# Reading the interface of a dehydratase minibinder

The target is (3R)-hydroxymyristoyl-[acyl carrier protein] dehydratase from Vibrionales.

Target sequence: MSTKRKPTVLASQVDGHSATLQLRVDHDLLDFSGHFTHFPLLPGVTQIDWAMFYGQTLLQCPAAFKGMEVIKFQEPILPDAQVTLSLVWDESKAKLQFSYTSSRDGERVSHSSGKMKLGASSD

Starting minibinder: ELEEVLRNFFEMLDFFNLSEKQRSKIRKKAKEIYEEAKKKGISARELYLKLNELFEEVQELQNQ

The predicted pose of the binder on its target:
Amino acid sequence: MSTKRKPTVLASQVDGHSATLQLRVDHDLLDFSGHFTHFPLLPGVTQIDWAMFYGQTLLQCPAAFKGMEVIKFQEPILPDAQVTLSLVWDESKAKLQFSYTSSRDGERVSHSSGKMKLGASSD
Amino acid sequence: ELEEVLRNFFEMLDFFNLSEKQRSKIRKKAKEIYEEAKKKGISARELYLKLNELFEEVQELQNQ
């Protein structure tokens, strides 16, 4: 049984309050289990979790999730996909923007995007 | 299975700060879409995309 819950990070760059990561979404991630049995795709909660994690580690975002403001799910992220995760931290508003995109034959493919409110853990 | 797709949508919906009335409204719409999908034999992929369209309404409700 795989214990894997994070992607393979192929590359990452940080510039101020922004980061980009090149990820390989390995087919053996536990997150695919049961999601969905005949149509595996990366769960939205996993996409949010990864955005928060890398926001914390690369952009020093606060750890507490306060709610989603915007979410769009477009093209599903499938096993073994290579995607770019883009993060922008707005410290003044305490909001983390994320997007997952990929490239197919020079064309940009949008998988998902969102904005979440973060804050300090109070519990 | 189509049930897995609906459950996934409900899990995602819990991430939004909605009133109980707003949440109930969206859950009812999602269930109606799911029942129609079962009746018509729509694929899990198609149901997933249809349910994801509801997030636009969720975001609008948050702004009200």

None of these binders has been made or tested, so all structures and effects on binding are computed predictions.

## Contacts along the binder's helices and loop

The first step changes binder arginine 45 to leucine in helix 3, where the arginine rests against target Phe39. The substitution is predicted to be neutral, so the starting sequence remains the working design. Leucine also reaches Phe39, suggesting that this contact needs no charge.

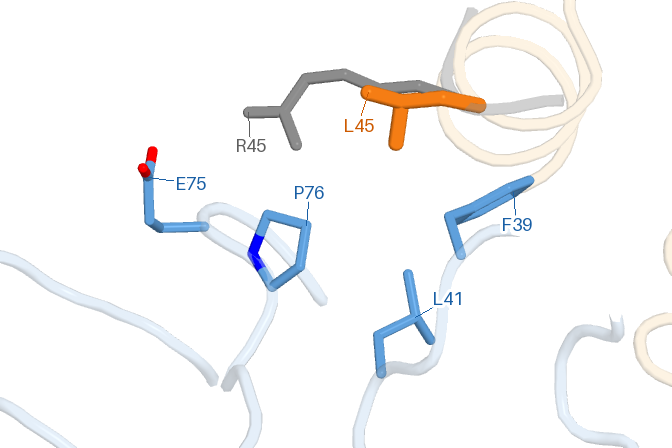
Arginine 45 to leucine, with the old side chain gray, the new one orange, and target Phe39, Leu41, Glu75 and Pro76 blue. The close-ups each come from a single predicted structure, whose polar contacts are dashed; some don't hold up in repeat predictions, and the text doesn't count them.

Next comes phenylalanine 16 to isoleucine, at a binder loop position touching target Met68 and Ile71. Predicted affinity is about the same, and phenylalanine stays. Isoleucine holds only Ile71, and some packing elsewhere disappears, yet a smaller nonpolar group seems adequate here.

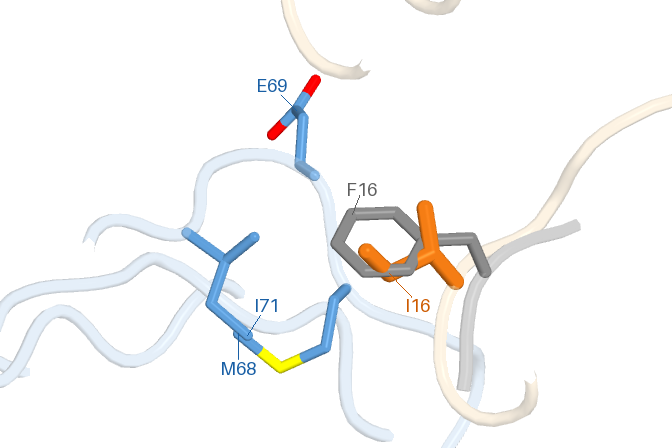
Phenylalanine 16 to isoleucine, beside target Met68, Glu69 and Ile71.

Changing binder phenylalanine 16 to tyrosine adds a hydroxyl to that same ring against target Met68 and Ile71. The modelled interaction gets weaker, and the substitution is dropped. The variant cannot be placed reliably, but one possibility is that a polar hydroxyl sits poorly among these nonpolar neighbors.

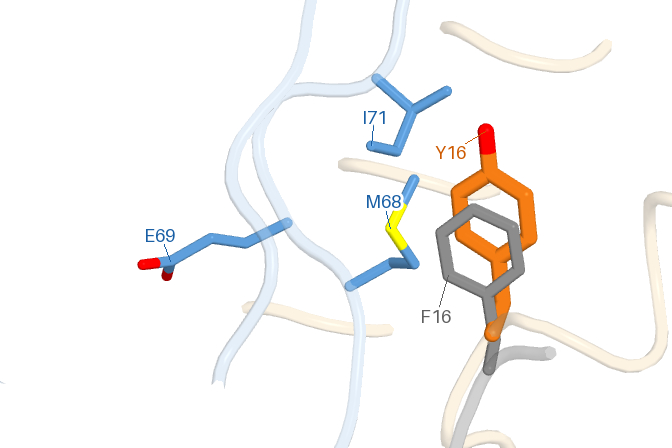
Phenylalanine 16 to tyrosine, beside target Met68, Glu69 and Ile71.

In binder helix 1, phenylalanine 15 to glutamate replaces a residue that nestles among target Val45, Ile48, Phe65 and Met68 and shares a backbone hydrogen bond with Met68. Predicted affinity decreases sharply, so phenylalanine remains. No trustworthy pose emerges. Burying a charge in a hydrophobic pocket means stripping away its water, a likely source of the penalty.

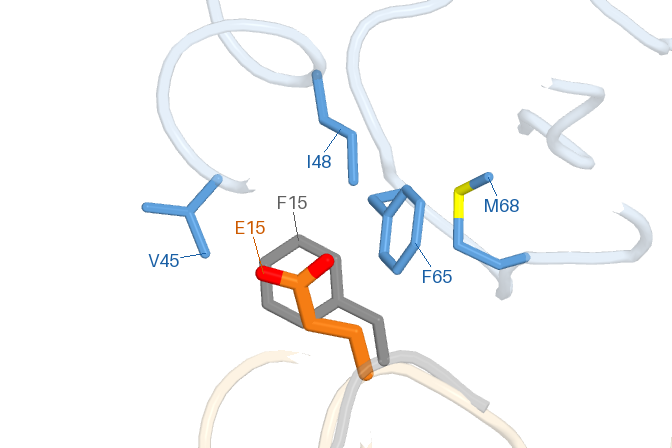
Phenylalanine 15 to glutamate, overlaid on the earlier pose with target Val45, Ile48, Phe65 and Met68.

Asparagine 52 to methionine alters a contact between binder helix 3 and target Phe73. The variant is inferior by the score and is set aside. Its binding geometry is uncertain; although methionine often suits an aromatic neighbor, it may be too long here.

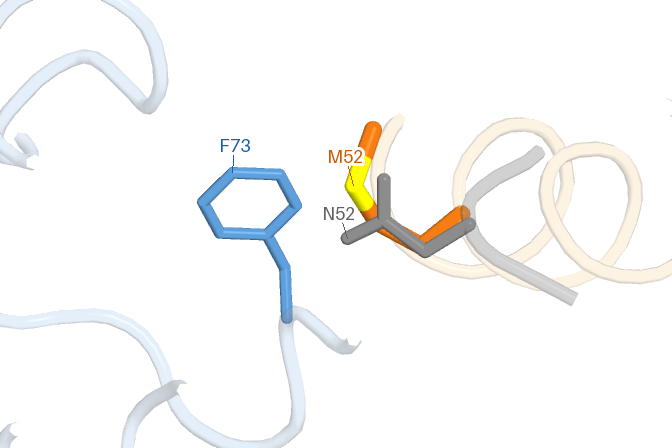
Asparagine 52 to methionine, beside target Phe73.

Binder phenylalanine 15 to asparagine puts a small, neutral amide in place of the ring among target Val45, Ile48, Phe65 and Met68. This is predicted to be strongly deleterious and is not kept. Again the pose is unresolved. Since asparagine is uncharged, losing the large hydrophobic ring probably explains much of the glutamate result too.

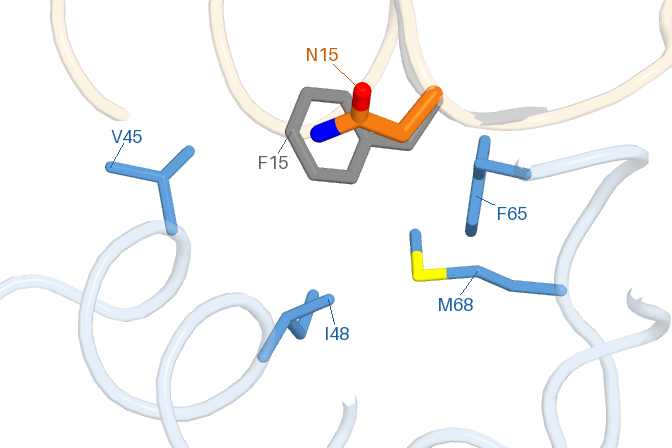
Phenylalanine 15 to asparagine, among target Val45, Ile48, Phe65 and Met68.

## The margins of helix 3

Leucine 49 to lysine changes a binder residue that only grazes target Gln74. Predicted affinity increases, and Lys49 enters the working design. The lysine has no persistent partner on the target, so contacts do not explain the gain. A charged group may simply suit an exposed position.

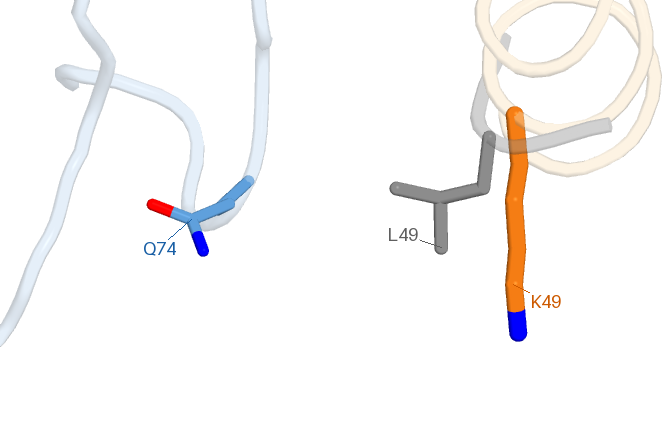
Leucine 49 to lysine, near target Gln74.

Near the end of the helix, binder glutamine 62 to histidine replaces a hydrogen-bond partner of the target's Met68 backbone. The modelled interaction gets much weaker, and glutamine is retained. With no dependable structure, the reason is tentative: a rigid ring may lack the reach of a flexible amide.

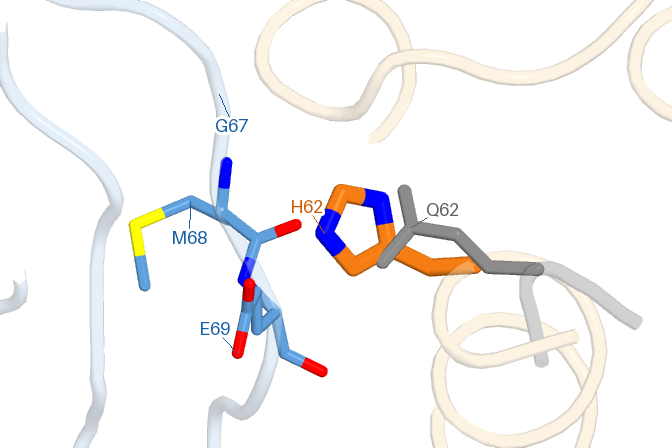
Glutamine 62 to histidine, overlaid on the earlier pose with target Gly67, Met68 and Glu69.

## Around target Phe36 and Phe73

Methionine 12 to valine shortens a side chain in binder helix 1 that meets target Gly44, Val45, Ile48 and Phe73. The substitution is predicted to be beneficial and is carried forward. Valine touches only Gly44 and Phe73, but other contacts shift. Binder Asn8 gains a hydrogen bond to the target's Gly44 backbone, binder Arg45 forms a salt bridge with target Glu75, and binder Tyr48 meets target Phe73. Meanwhile, binder Glu1 releases target His38, and binder Glu4 loses its bond to the target's Thr37 backbone. The smaller residue may let the helices settle more favorably.

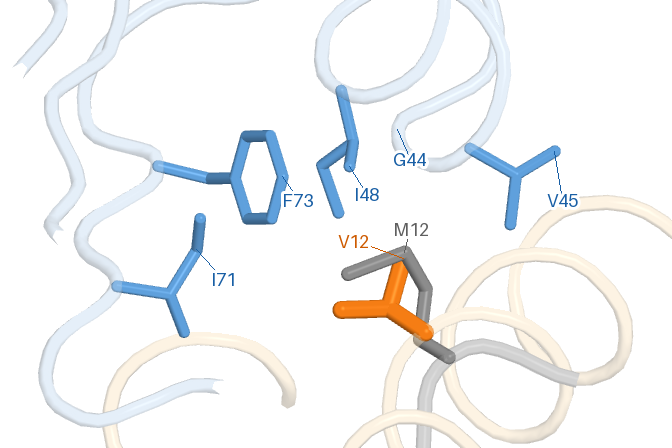
Methionine 12 to valine, among target Gly44, Val45, Ile48, Ile71 and Phe73.

Earlier in that helix, glutamate 4 to glutamine removes the charge from a residue now touching target His35 and Phe36 and bonding to the latter's backbone. Predicted affinity holds roughly steady, leaving the working design unchanged. Glutamine keeps only the packing against Phe36, so the charge and hydrogen bond appear dispensable.

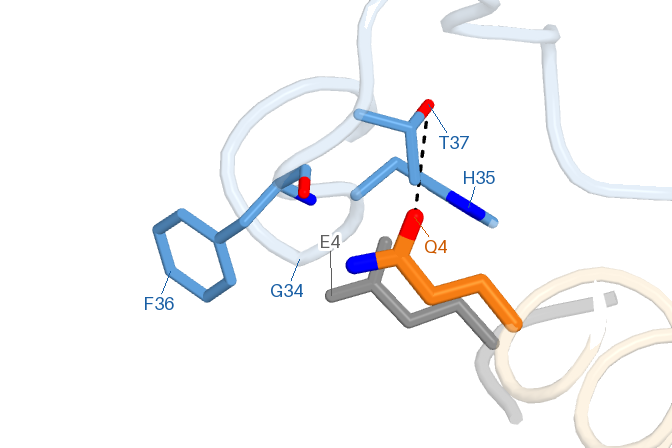
Glutamate 4 to glutamine, beside target Gly34, His35, Phe36 and Thr37.

Binder asparagine 52 to glutamate revisits the helix 3 contact with target Phe73. Predicted affinity decreases, and asparagine stays. Glutamate still touches Phe73, so contacts alone give no explanation. Both replacements tried here are longer than asparagine, hinting at limited room.

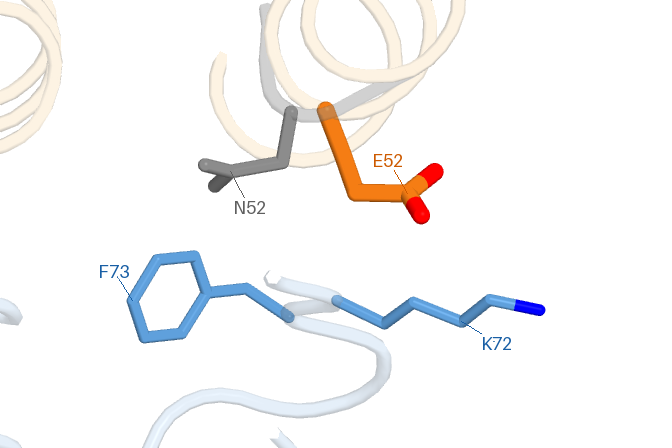
Asparagine 52 to glutamate, beside target Lys72 and Phe73.

In binder helix 1, asparagine 8 to methionine replaces the amide that bonds to the target's Gly44 backbone. The step is predicted to be neutral and is not adopted. Methionine lies against target Phe36 and Pro43, while binder Phe16 picks up target Glu69. New packing plausibly offsets the lost hydrogen bond.

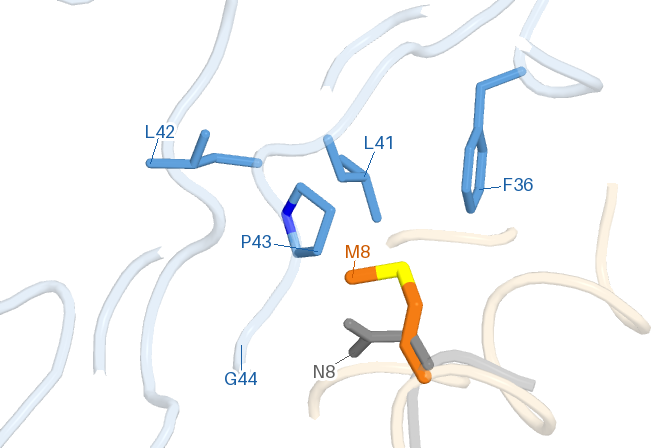
Asparagine 8 to methionine, near target Phe36, Leu41, Leu42, Pro43 and Gly44.

Phenylalanine 55 to isoleucine changes a ring in binder helix 3 that spans target Ile71 and Phe73. By the score, the result is inferior, and it is discarded. Isoleucine reaches only Ile71. Binder Glu1 and Val5 gain contacts with target His38 and Phe39, and binder Gln59 bonds to the target's Val70 backbone, apparently without compensating.

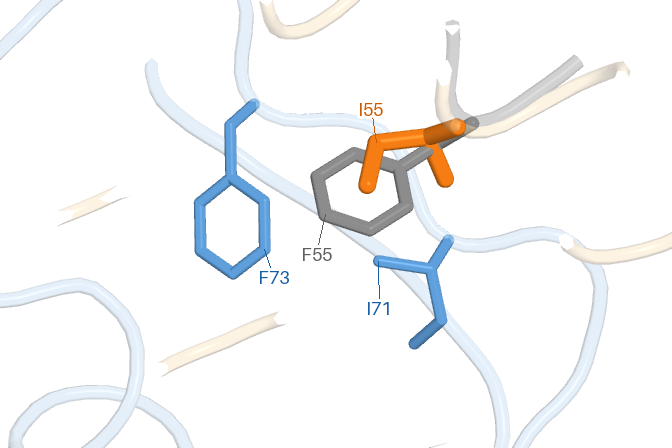
Phenylalanine 55 to isoleucine, beside target Ile71 and Phe73.

Binder phenylalanine 55 to leucine replaces the same bridge between target Ile71 and Phe73 with a differently branched chain. The modelled interaction weakens, so the ring stays. Leucine keeps Phe73 but loses Ile71, and the extra bond from binder Gln59 recurs. Together, these steps suggest that the position needs enough breadth to cover both target residues.

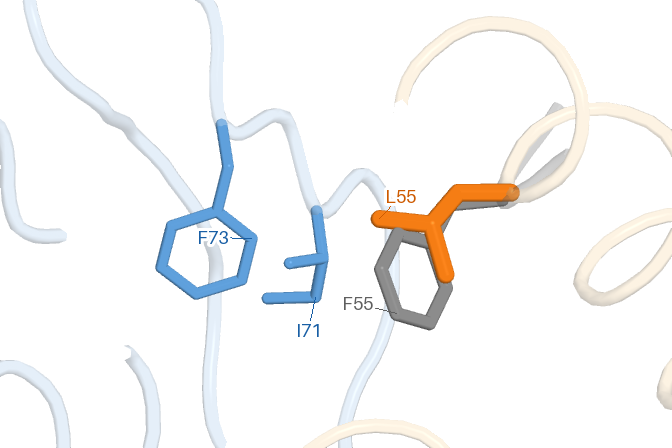
Phenylalanine 55 to leucine, beside target Ile71 and Phe73.

## The binder's amino terminus

Glutamate 1 to aspartate shortens a binder residue that currently has no lasting contact with the target. Predicted affinity increases, and the working design takes Asp1. It rests against target His38 and hydrogen-bonds to the backbones of His38 and Phe39. With charge unchanged, the likely advantage is a better placed, less mobile carboxylate.

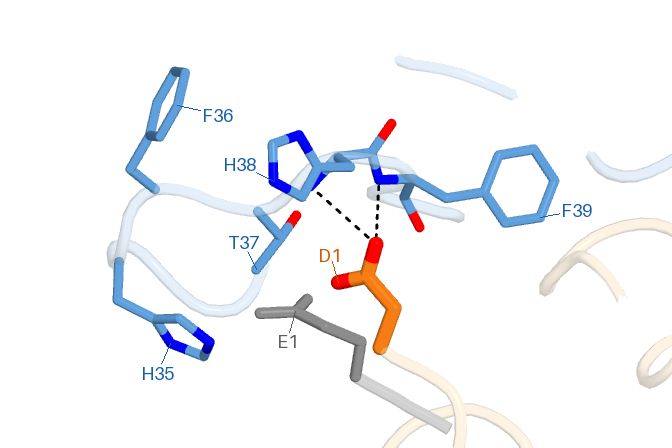
Glutamate 1 to aspartate, near target His35, Phe36, Thr37, His38 and Phe39.

## The target's pocket and neighboring strand

One step combines binder phenylalanine 15 to tyrosine and glutamine 59 to asparagine. The ring currently touches target Val45, Ile48 and Phe65, while the glutamine, in helix 3, touches target Val70 and bonds to the Ile71 backbone. The pair is superior by the score, and both substitutions are kept.

Tyr15 preserves the pocket contacts, regains packing and a backbone bond with target Met68, and adds a hydrogen bond to target Asp49. Asn59 keeps glutamine's contacts. Binder Phe16 and Gln62 now touch target Glu69, and binder Asn63 bonds to its backbone. Binder Tyr48 leaves target Phe73, and Gln62 gives up its bond to target Met68. A ring whose hydroxyl finds a partner is chemically attractive, but neither substitution can be credited alone.

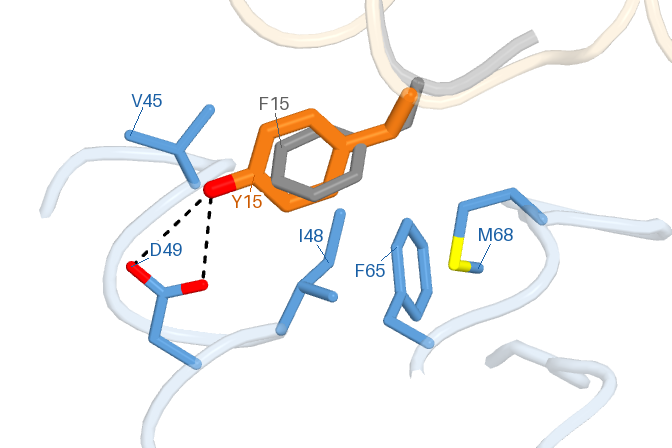
Phenylalanine 15 to tyrosine, among target Val45, Ile48, Asp49, Phe65 and Met68.

Binder asparagine 59 to methionine exchanges the amide that touches target Val70 and bonds to the Ile71 backbone. Predicted affinity decreases greatly, and asparagine remains. Methionine lies against target Glu69 and Val70 without that hydrogen bond, and the previous step's shifts at binder Phe16, Tyr48, Gln62 and Asn63 reverse. Nonpolar packing probably cannot replace a polar partner for the strand's backbone.

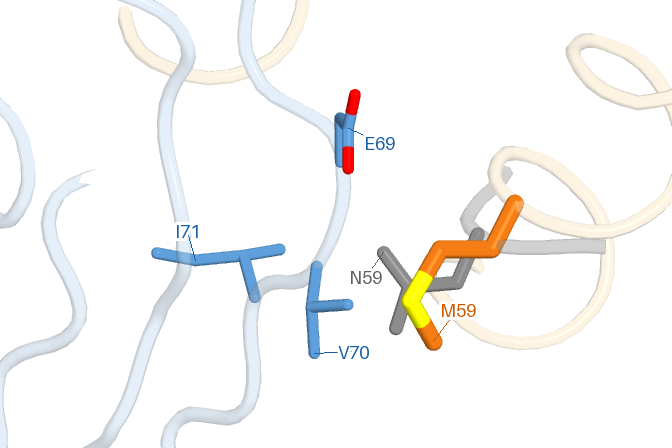
Asparagine 59 to methionine, beside target Glu69, Val70 and Ile71.

Binder asparagine 59 to isoleucine brings a branched hydrocarbon to the same site beside target Val70 and Ile71. The modelled interaction becomes far weaker, so the working design stands. No reliable pose is found, but isoleucine also lacks an amide, consistent with a need for hydrogen bonding here.

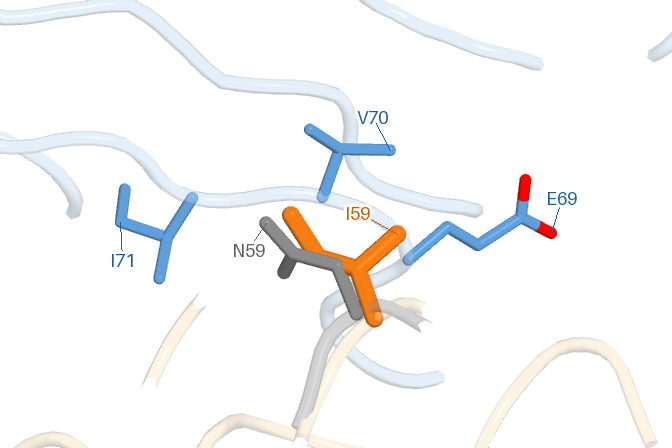
Asparagine 59 to isoleucine, overlaid on the earlier pose with target Glu69, Val70 and Ile71.

## The interface as a whole

The best design carries Asp1, Val12, Tyr15, Lys49 and Asn59. It is far superior to the start by the score, and its interface is predicted with confidence.

Final sequence: DLEEVLRNFFEVLDYFNLSEKQRSKIRKKAKEIYEEAKKKGISARELYKKLNELFEEVNELQNQ

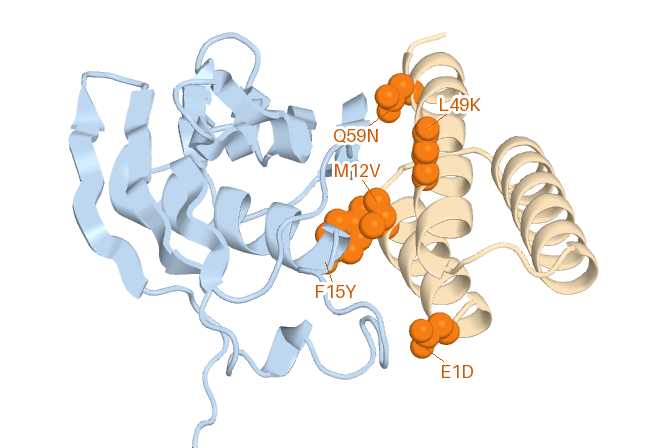
The final complex, with the target pale blue, the binder pale orange, and side chains that differ from the start as orange spheres.

The predictions favor an aromatic ring at binder position 15, filling the pocket of target Val45, Ile48, Phe65 and Met68, where tyrosine can also reach Asp49. They favor an amide at binder position 59 to bond with the target's Ile71 backbone, glutamine over histidine at binder position 62, and binder Phe55 across target Ile71 and Phe73.

Around these anchors, the preferred binder has a compact valine at 12, asparagine at 52, lysine at 49, and aspartate at 1 beside the target's His38 loop. Binder positions 4, 8 and 45 tolerate the replacements tried, and 16 accepts phenylalanine or isoleucine.

The predictions argue most strongly against giving the binder glutamate or asparagine at 15, nonpolar side chains at 59, or histidine at 62. They also disfavor tyrosine at 16, longer side chains at 52, and branched aliphatic residues at 55.